The target is a 4Fe-4S Mo/W bis-MGD-type domain-containing protein from Pseudomonadota.

Target sequence: MKRLIARALRRLGWLRYDLLISPVAQHPGKNAVPPGELWLVIDTGVKKWACMSCPGGCGVQIALSLNPDRRPRWSVETDFWGRPTVSPSIHQHRACSCHFWVKKGVIEWCR

Starting antibody Fv: VH: QVQLLESGAVLARPGTSVKISCKASGFTSTYIFLHWVKQRPGQGLEWIGGNVLNIGLTMYDPKFQGRVTITADTSTSTVFMELSSLRSEDTAVYYCAREDDNDTLYWGQGTLVTVSS VL: DIQMTQSPSSLSASVGDRVTITCKASQDIGLYLSWYQQKPEKAPKSLIYYASFLDDGVPSRFSGSGSGTDYTLTISSLQPEDFATYYCLQQYGQSLTFGGGTKVEIK

Modelled complex:
Amino acid sequence: MKRLIARALRRLGWLRYDLLISPVAQHPGKNAVPPGELWLVIDTGVKKWACMSCPGGCGVQIALSLNPDRRPRWSVETDFWGRPTVSPSIHQHRACSCHFWVKKGVIEWCR
Amino acid sequence: QVQLLESGAVLARPGTSVKISCKASGFTSTYIFLHWVKQRPGQGLEWIGGNVLNIGLTMYDPKFQGRVTITADTSTSTVFMELSSLRSEDTAVYYCAREDDNDTLYWGQGTLVTVSS
Amino acid sequence: DIQMTQSPSSLSASVGDRVTITCKASQDIGLYLSWYQQKPEKAPKSLIYYASFLDDGVPSRFSGSGSGTDYTLTISSLQPEDFATYYCLQQYGQSLTFGGGTKVEIK
């Protein structure tokens, strides 16, 4: 329900975001994550991955490990509307070399 | 931490209306989503509708639309539910519940509404 | 409208038993499923959100699983305080829908 409301508010210009959380049970296949979504992979009460389409438009799917025992690792927080905040920043070294923050669902580019 | 305080128990006659309230306190976020849930004696839980206070958005389950009116006073962080044309099957506990950032409901103590002739 | 079919409607069990309760949705609800415990004359209490996360203070003997249309609540070793009625809730659609409830009683 809240995701439907959030999308309507964005269309009206009352809510700003580029990404909403979508909880999923399995790691997505190659290029399965639509633009505008951050898929949160949940298994047995554990957040394992955050997956998104590269916002730079290179077509690469970014997979962020949320495992605290691995490096690199990230954390994801979700606000009232399901807008993610990802910490730390994301630096894609493999394709377009995108470097950005995700804050309350908004992509903030690093120089 | 948000706390919910519901209004007291009500005795009403058939064909009248009742208005009950739920006040949220300890508000720390921009938005409060409050739901109303009905439970008849010995029965399950049934969603009535809800309100997002800060934007004034109200939603109803179609089964209750027409007899239920949900309103809010944002200055007091209070949501109201008015049920009109009361019948014996409206005898129930009415819960308010707030939805948090993890889409989890946290419930008030419930308001007993008794409709008897 | 999304329908939730919860089973069984009641069960009898002994302390120490493993208890399994299921909810089936009429369509894929994308892990937007939560579980609640209700004791007589009390408000429901949150147990599990997003199908498998334990809410704060919930004992580890409670677990949730499932995806798509099929969801399960498991109590690994039933305790005296677990005799209650359990409800699932879907929050995917335009309406919230509870399962019909499962009453867990002492054998």

Every structure and binding outcome here is computed rather than measured, so each is at best a reasonable estimate.

## Round 1: position L:94

The change is Q to W at position L:94 (H: and L: mark the binder's heavy and light chains, each numbered sequentially; target residues have no prefix). This CDR-L3 glutamine only grazes M1 and L4. Computationally, the tryptophan variant binds favorably compared with the starting design, our initial reference.

L:W94 rests against L4 and I5 on the target's N-terminal helix, and H:V52 gains a contact with F80. The broad indole probably covers these aliphatic side chains as a polar glutamine cannot. This variant becomes the reference.

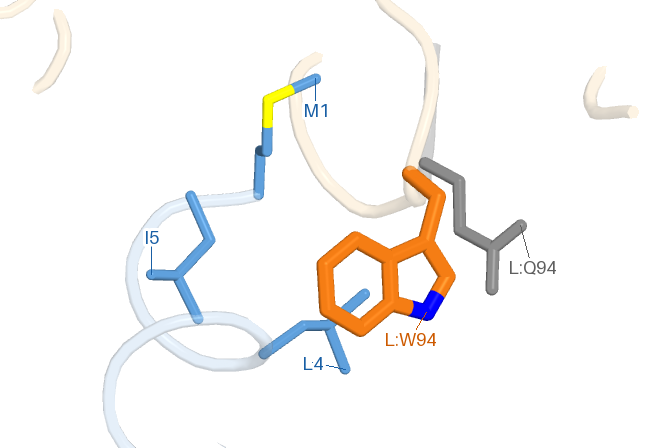
Q to W at L:94, with the old side chain in gray, the new one in orange, and target residues M1, L4 and I5 in blue. In every panel, a dashed line is a polar contact in that particular model; the description keeps to bonds found in a majority of the models.

## Round 2: position H:103

The change is D to G at position H:103, a CDR-H3 aspartate that forms a salt bridge with K2. For this variant, we'd expect binding to be far weaker than the reference's.

No reliable pose emerges. Glycine removes the charge that pairs with the lysine and may also make the loop more flexible. The reference stays.

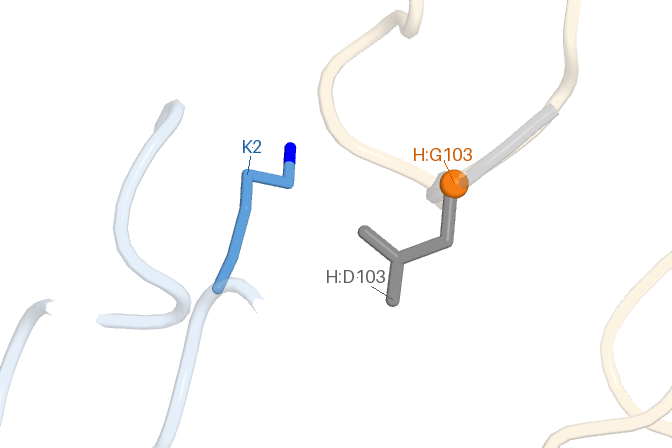
D to G at H:103 near target K2, with the variant laid onto the reference pose.

## Round 3: position L:32

Y to F at position L:32 removes the hydroxyl from a CDR-L1 ring that lies against R3 and P23. In the complex with the target, this is predicted to be a roughly affinity-neutral change.

Phenylalanine keeps the same partners, suggesting that the hydroxyl adds little to what the ring provides. The reference retains tyrosine.

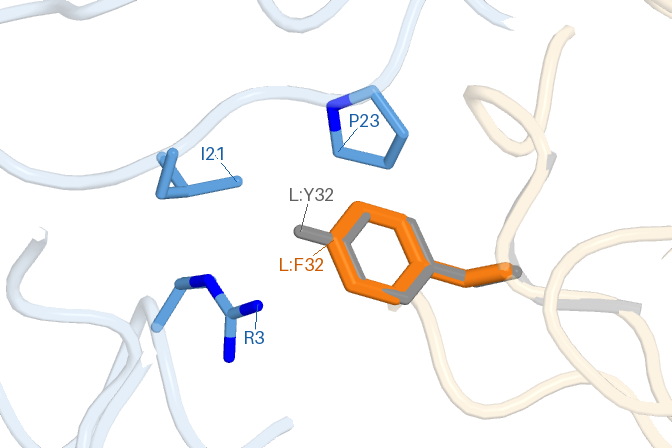
Y to F at L:32, with target R3, I21 and P23.

## Round 4: position L:31

The change is L to S at position L:31 in CDR-L1, where leucine covers P23, V24 and A25 at the end of a target strand. Assessed for binding to the target, the variant is predicted to hold on much less strongly than the reference.

The complex cannot be modeled with confidence. Serine is likely too short and polar to cover this nonpolar patch. Leucine stays.

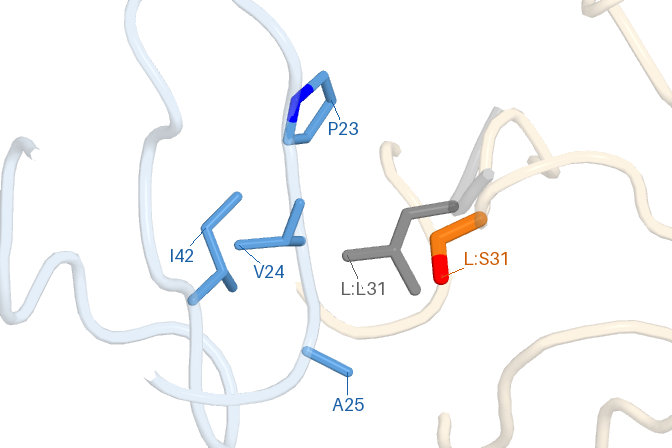
L to S at L:31, overlaid on the reference pose beside target P23, V24, A25 and I42.

## Round 5: position L:93

G to V at position L:93 adds a branched side chain to a CDR-L3 residue that just brushes M1 and L4. Modeling suggests that this greatly loosens binding relative to the reference.

The variant has no dependable pose, so the cause is uncertain. Valine may crowd the target's N-terminus, or the loop may need a backbone shape that glycine adopts more easily. The change is dropped.

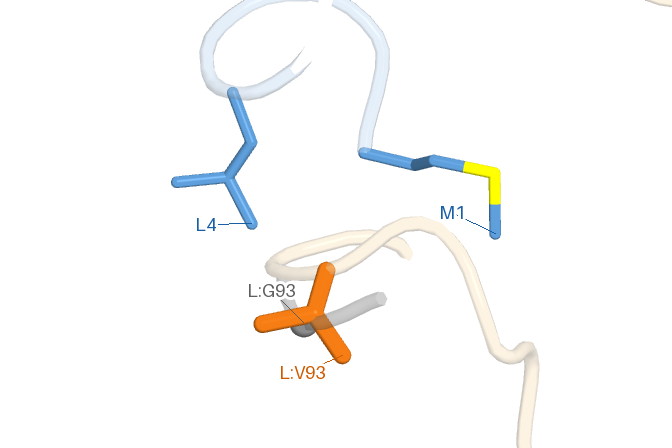
G to V at L:93, overlaid on the reference pose beside target M1 and L4.

## Round 6: position L:52

The change is S to A at position L:52 in CDR-L2. The serine touches T44 and hydrogen-bonds to the backbone of G45 in a target loop. Predicted effect on binding, against the reference: unfavorable.

Alanine makes only glancing contact with G45. Losing the hydroxyl, and with it the hydrogen bond, is the likely cost. Serine stays.

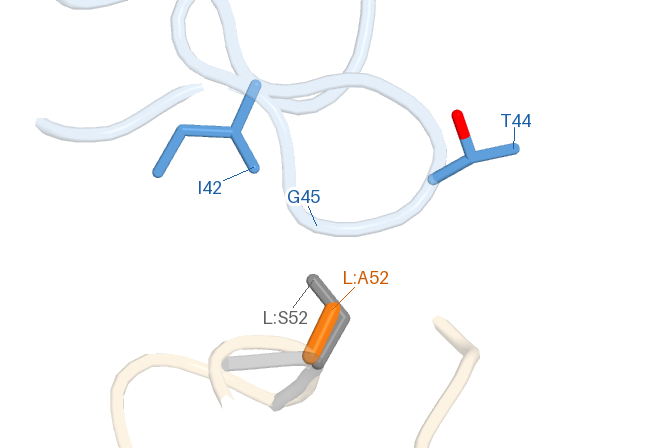
S to A at L:52, with target I42, T44 and G45.

## Round 7: position H:103

D to Y at position H:103 replaces the salt-bridge partner of K2 with a large, neutral ring. Computationally, the binder carrying it compares very unfavorably with the reference.

The binder adopts a different pose, in which tyrosine lies against R7 and hydrogen-bonds to it. Since glycine and tyrosine both fare badly, the aspartate's negative charge is probably what matters. The reference is unchanged.

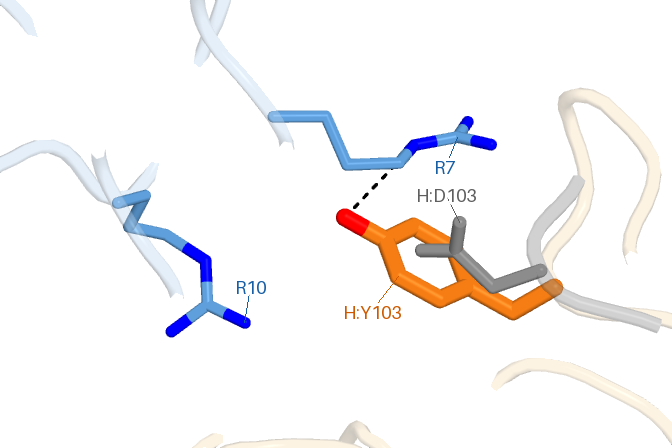
D to Y at H:103 near target R7 and R10, with the reference binder laid onto the new pose.

## Round 8: position L:31

The change is L to Y at position L:31, the leucine over P23, V24 and A25. We'd expect this variant's binding to be much weaker than the reference's.

The pose shifts, with tyrosine touching P35 and G36 and hydrogen-bonding to the backbone of D18. Taken with the serine result, this suggests that the original patch suits a medium-sized, nonpolar side chain. Leucine is kept.

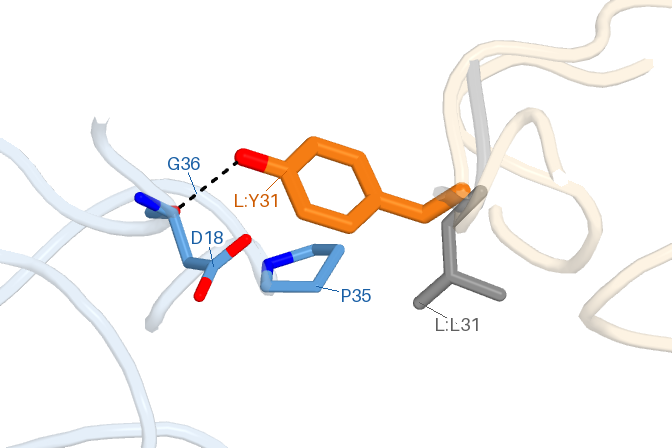
L to Y at L:31 near target D18, P35 and G36, with the reference binder laid onto the new pose.

## Round 9: position L:53

The change is F to L at position L:53, a CDR-L2 phenylalanine that sits against I42, G45, V46 and K47. For the binder in complex with the target, this is predicted to be an affinity-enhancing change.

Leucine touches the same residues, while L:S52 loses its contact with T44. The contacts do not explain the gain, though a smaller, more adaptable side chain may fit this surface better than a flat ring. The variant, carrying L:W94 and L:L53, becomes the reference.

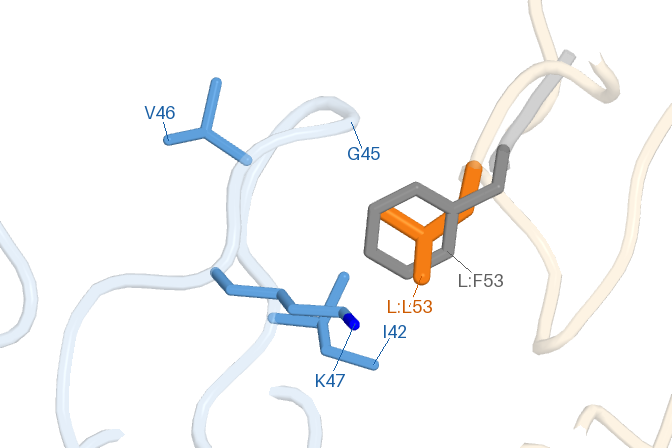
F to L at L:53, with target I42, G45, V46 and K47.

## Round 10: position L:96

L to F at position L:96 enlarges a CDR-L3 side chain that contacts M1. The variant is predicted to bind the target about as strongly as the reference does.

Phenylalanine also meets M1. Either hydrophobic group seems to suit the methionine, and the extra bulk finds no new partner. The reference keeps leucine.

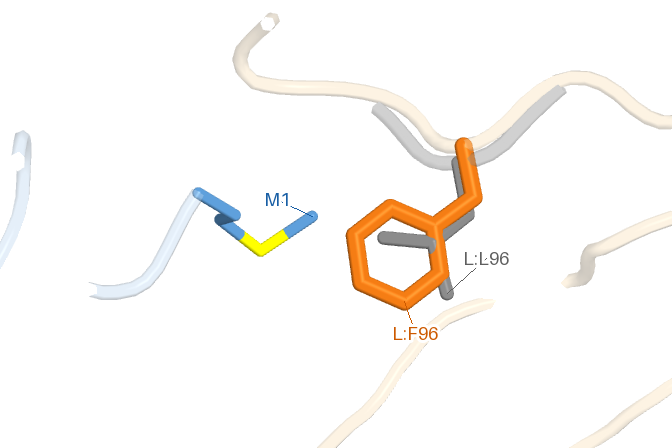
L to F at L:96, with target M1.

## Round 11: position L:32

The change is Y to K at position L:32, whose ring lies against R3 and P23. The modeled complex suggests that lysine loosens binding compared with the reference.

Lysine keeps the P23 contact but loses R3. An aromatic ring, whether tyrosine or phenylalanine, can lie along an arginine, whereas another positive charge is probably repelled. Tyrosine stays.

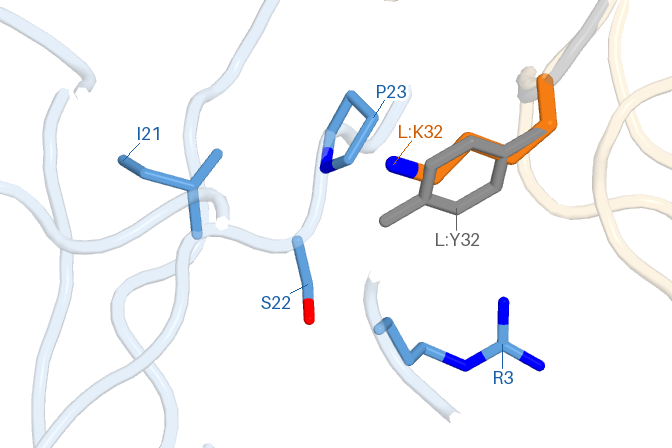
Y to K at L:32, with target R3, I21, S22 and P23.

## Round 12: position L:94

W to Q at position L:94 restores the starting residue where tryptophan now covers L4 and I5. Computed effect on binding, relative to the reference: unfavorable.

Glutamine again only skims M1 and L4. Both L:Y32 and L:Y92 lose their packing with R3, and L:Y92 also loses its backbone hydrogen bond to it. Tryptophan thus appears useful with either residue tried at L:53, probably by covering the helix, and it is kept.

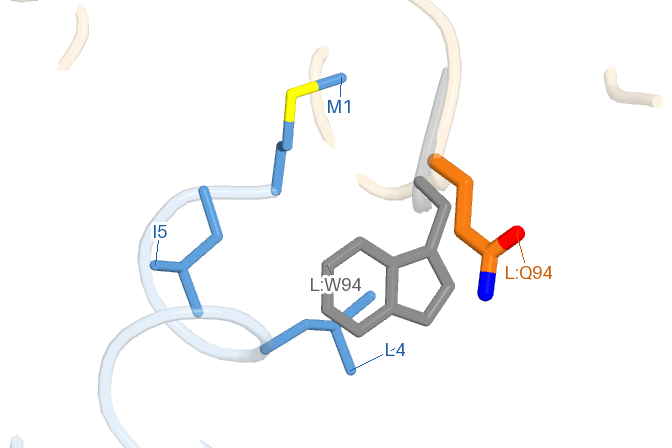
W to Q at L:94, with target M1, L4 and I5.

## Round 13: position H:57

The change is L to F at position H:57, a CDR-H2 leucine in contact with I5. Computationally, the phenylalanine variant binds comparably to the reference.

The ring touches I5 and reaches nothing new, so leucine seems to supply enough nonpolar surface already. The change is not carried forward.

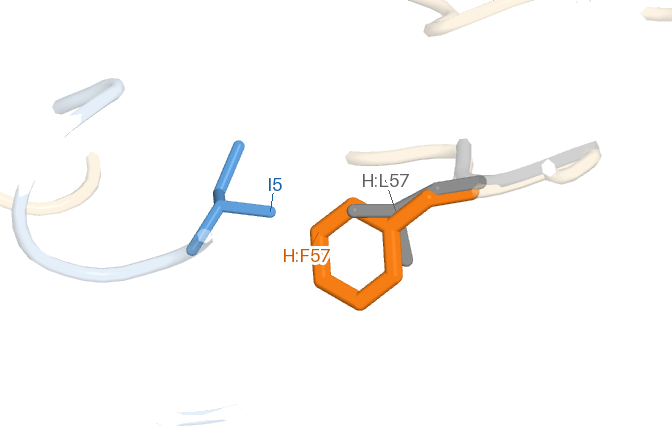
L to F at H:57, with target I5.

## Round 14: position L:94

W to Y at position L:94 puts a smaller aromatic group in place of the indole on L4 and I5. For this variant, we'd expect weaker binding than the reference's.

Tyrosine settles on M1 instead. H:E99 gains a salt bridge with K2, but H:F33 loses I5, L:L96 loses M1, and L:Y92 loses its backbone hydrogen bond to R3. Neither tyrosine nor glutamine covers L4 and I5, which points to the indole's size and shape as the useful features. Tryptophan stays.

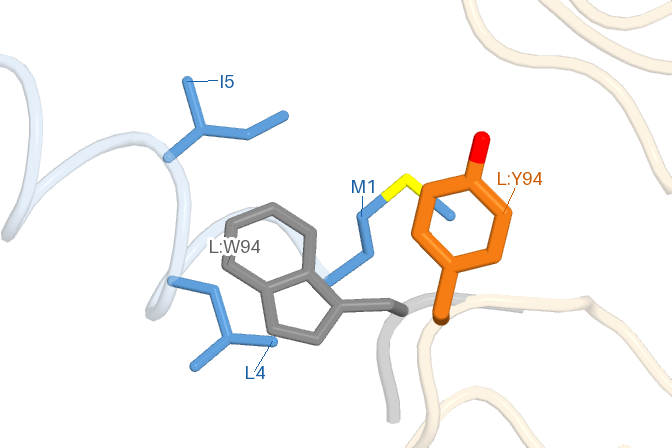
W to Y at L:94, with target M1, L4 and I5.

## Round 15: position H:33

The change is F to M at position H:33, a CDR-H1 ring nestled among M1, K2, I5 and F80. In the modeled complex, this change is about affinity-neutral relative to the reference.

Methionine retains M1, K2 and F80 but not I5. A flexible hydrophobic chain can apparently stand in for the ring. The reference keeps phenylalanine.

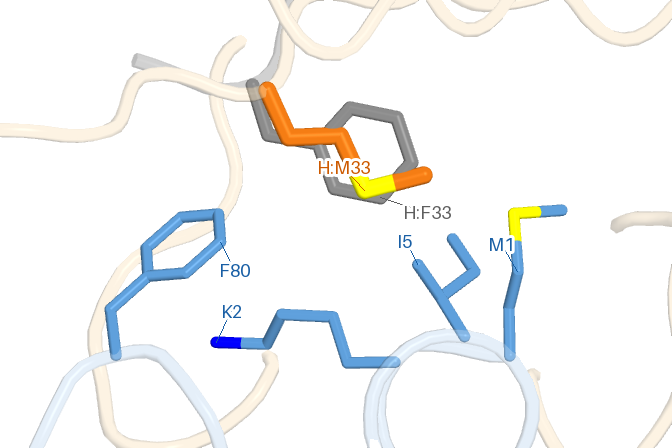
F to M at H:33, with target M1, K2, I5 and F80.

## Round 16: position H:33

F to K at position H:33 puts a long, charged side chain at the same site among M1, K2, I5 and F80. The variant is predicted to bind the target far less strongly than the reference.

No trustworthy pose is found. Because the similarly flexible methionine is tolerated, charge is the likely problem: lysine would sit among nonpolar groups and beside the positive K2. The change is dropped.

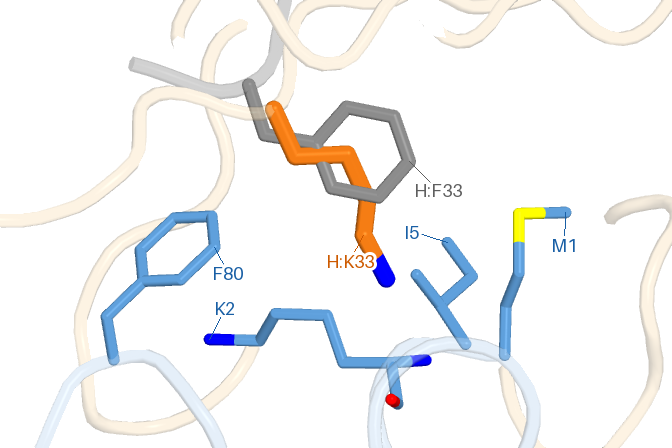
F to K at H:33, overlaid on the reference pose beside target M1, K2, I5 and F80.

## Round 17: position L:92

The change is Y to N at position L:92 in CDR-L3. This tyrosine leans on R3 and makes a backbone hydrogen bond to it. The modeled complex suggests that asparagine leaves binding about where the reference has it.

Asparagine gives up the R3 interactions and only brushes M1 and L4. Those interactions therefore seem to contribute little on their own. The reference is unchanged.

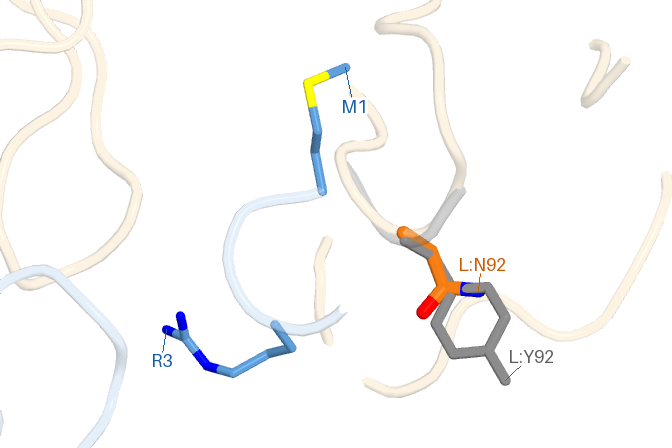
Y to N at L:92, with target M1 and R3.

## Round 18: position L:92

Y to W at position L:92 enlarges the ring that rests on R3. Predicted effect on binding, against the reference: essentially none.

Tryptophan preserves both the packing and the backbone hydrogen bond with R3. With small polar and large aromatic residues performing alike, this position appears permissive. Tyrosine stays.

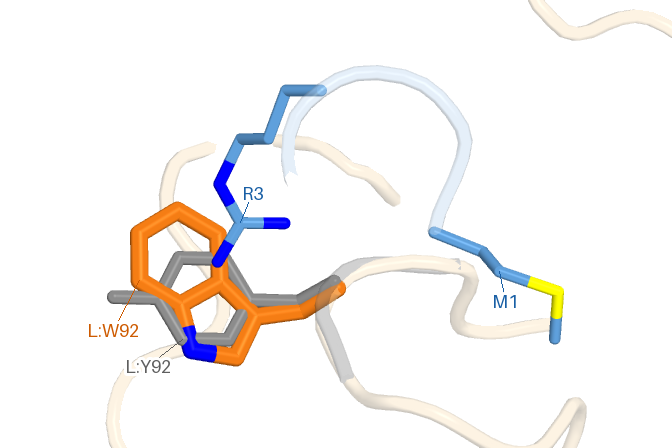
Y to W at L:92, with target M1 and R3.

## The resulting design

The best design is the reference from round 9, carrying Q to W at position L:94 and F to L at position L:53. It is predicted to bind far better than the starting design, and its interface is modeled with confidence.

Final sequence: VH: QVQLLESGAVLARPGTSVKISCKASGFTSTYIFLHWVKQRPGQGLEWIGGNVLNIGLTMYDPKFQGRVTITADTSTSTVFMELSSLRSEDTAVYYCAREDDNDTLYWGQGTLVTVSS VL: DIQMTQSPSSLSASVGDRVTITCKASQDIGLYLSWYQQKPEKAPKSLIYYASLLDDGVPSRFSGSGSGTDYTLTISSLQPEDFATYYCLQQYGWSLTFGGGTKVEIK

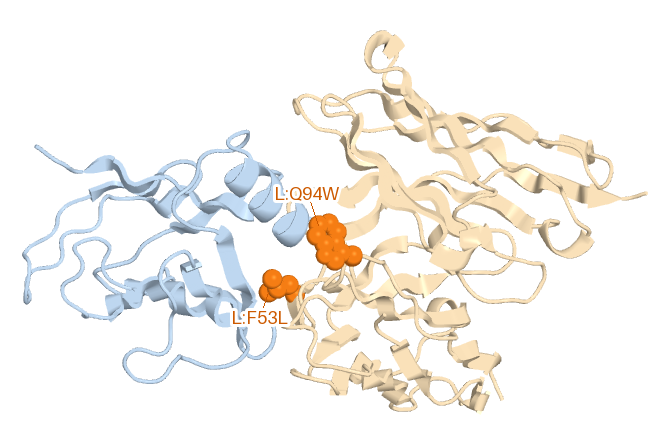
The whole final complex, with the target in pale blue, the binder in pale orange, and the side chains that differ from the start as orange spheres.

## What this target wants from a binder

The predictions favor a binder that surrounds the target's N-terminal helix with nonpolar side chains and complements its positive charge. That means tryptophan at L:94 over L4 and I5, aspartate at H:103 against K2, and an aromatic ring at L:32 against R3 and P23. At H:33, either phenylalanine or methionine bridges the N-terminus and F80.

Along the target's strands and adjoining loops, the predictions favor moderate size: leucine at L:31 on P23 to A25, leucine at L:53 on I42 and G45 to K47, and serine at L:52 to hydrogen-bond with the G45 backbone. Phenylalanine at H:57 or L:96 brings no expected gain over leucine, and L:92 accepts quite different residues.

The largest predicted losses come from glycine or tyrosine at H:103, serine or tyrosine at L:31, valine in place of glycine at L:93, and lysine at H:33. Lysine at L:32, alanine at L:52, and glutamine or tyrosine at L:94 carry smaller predicted costs but are also best avoided.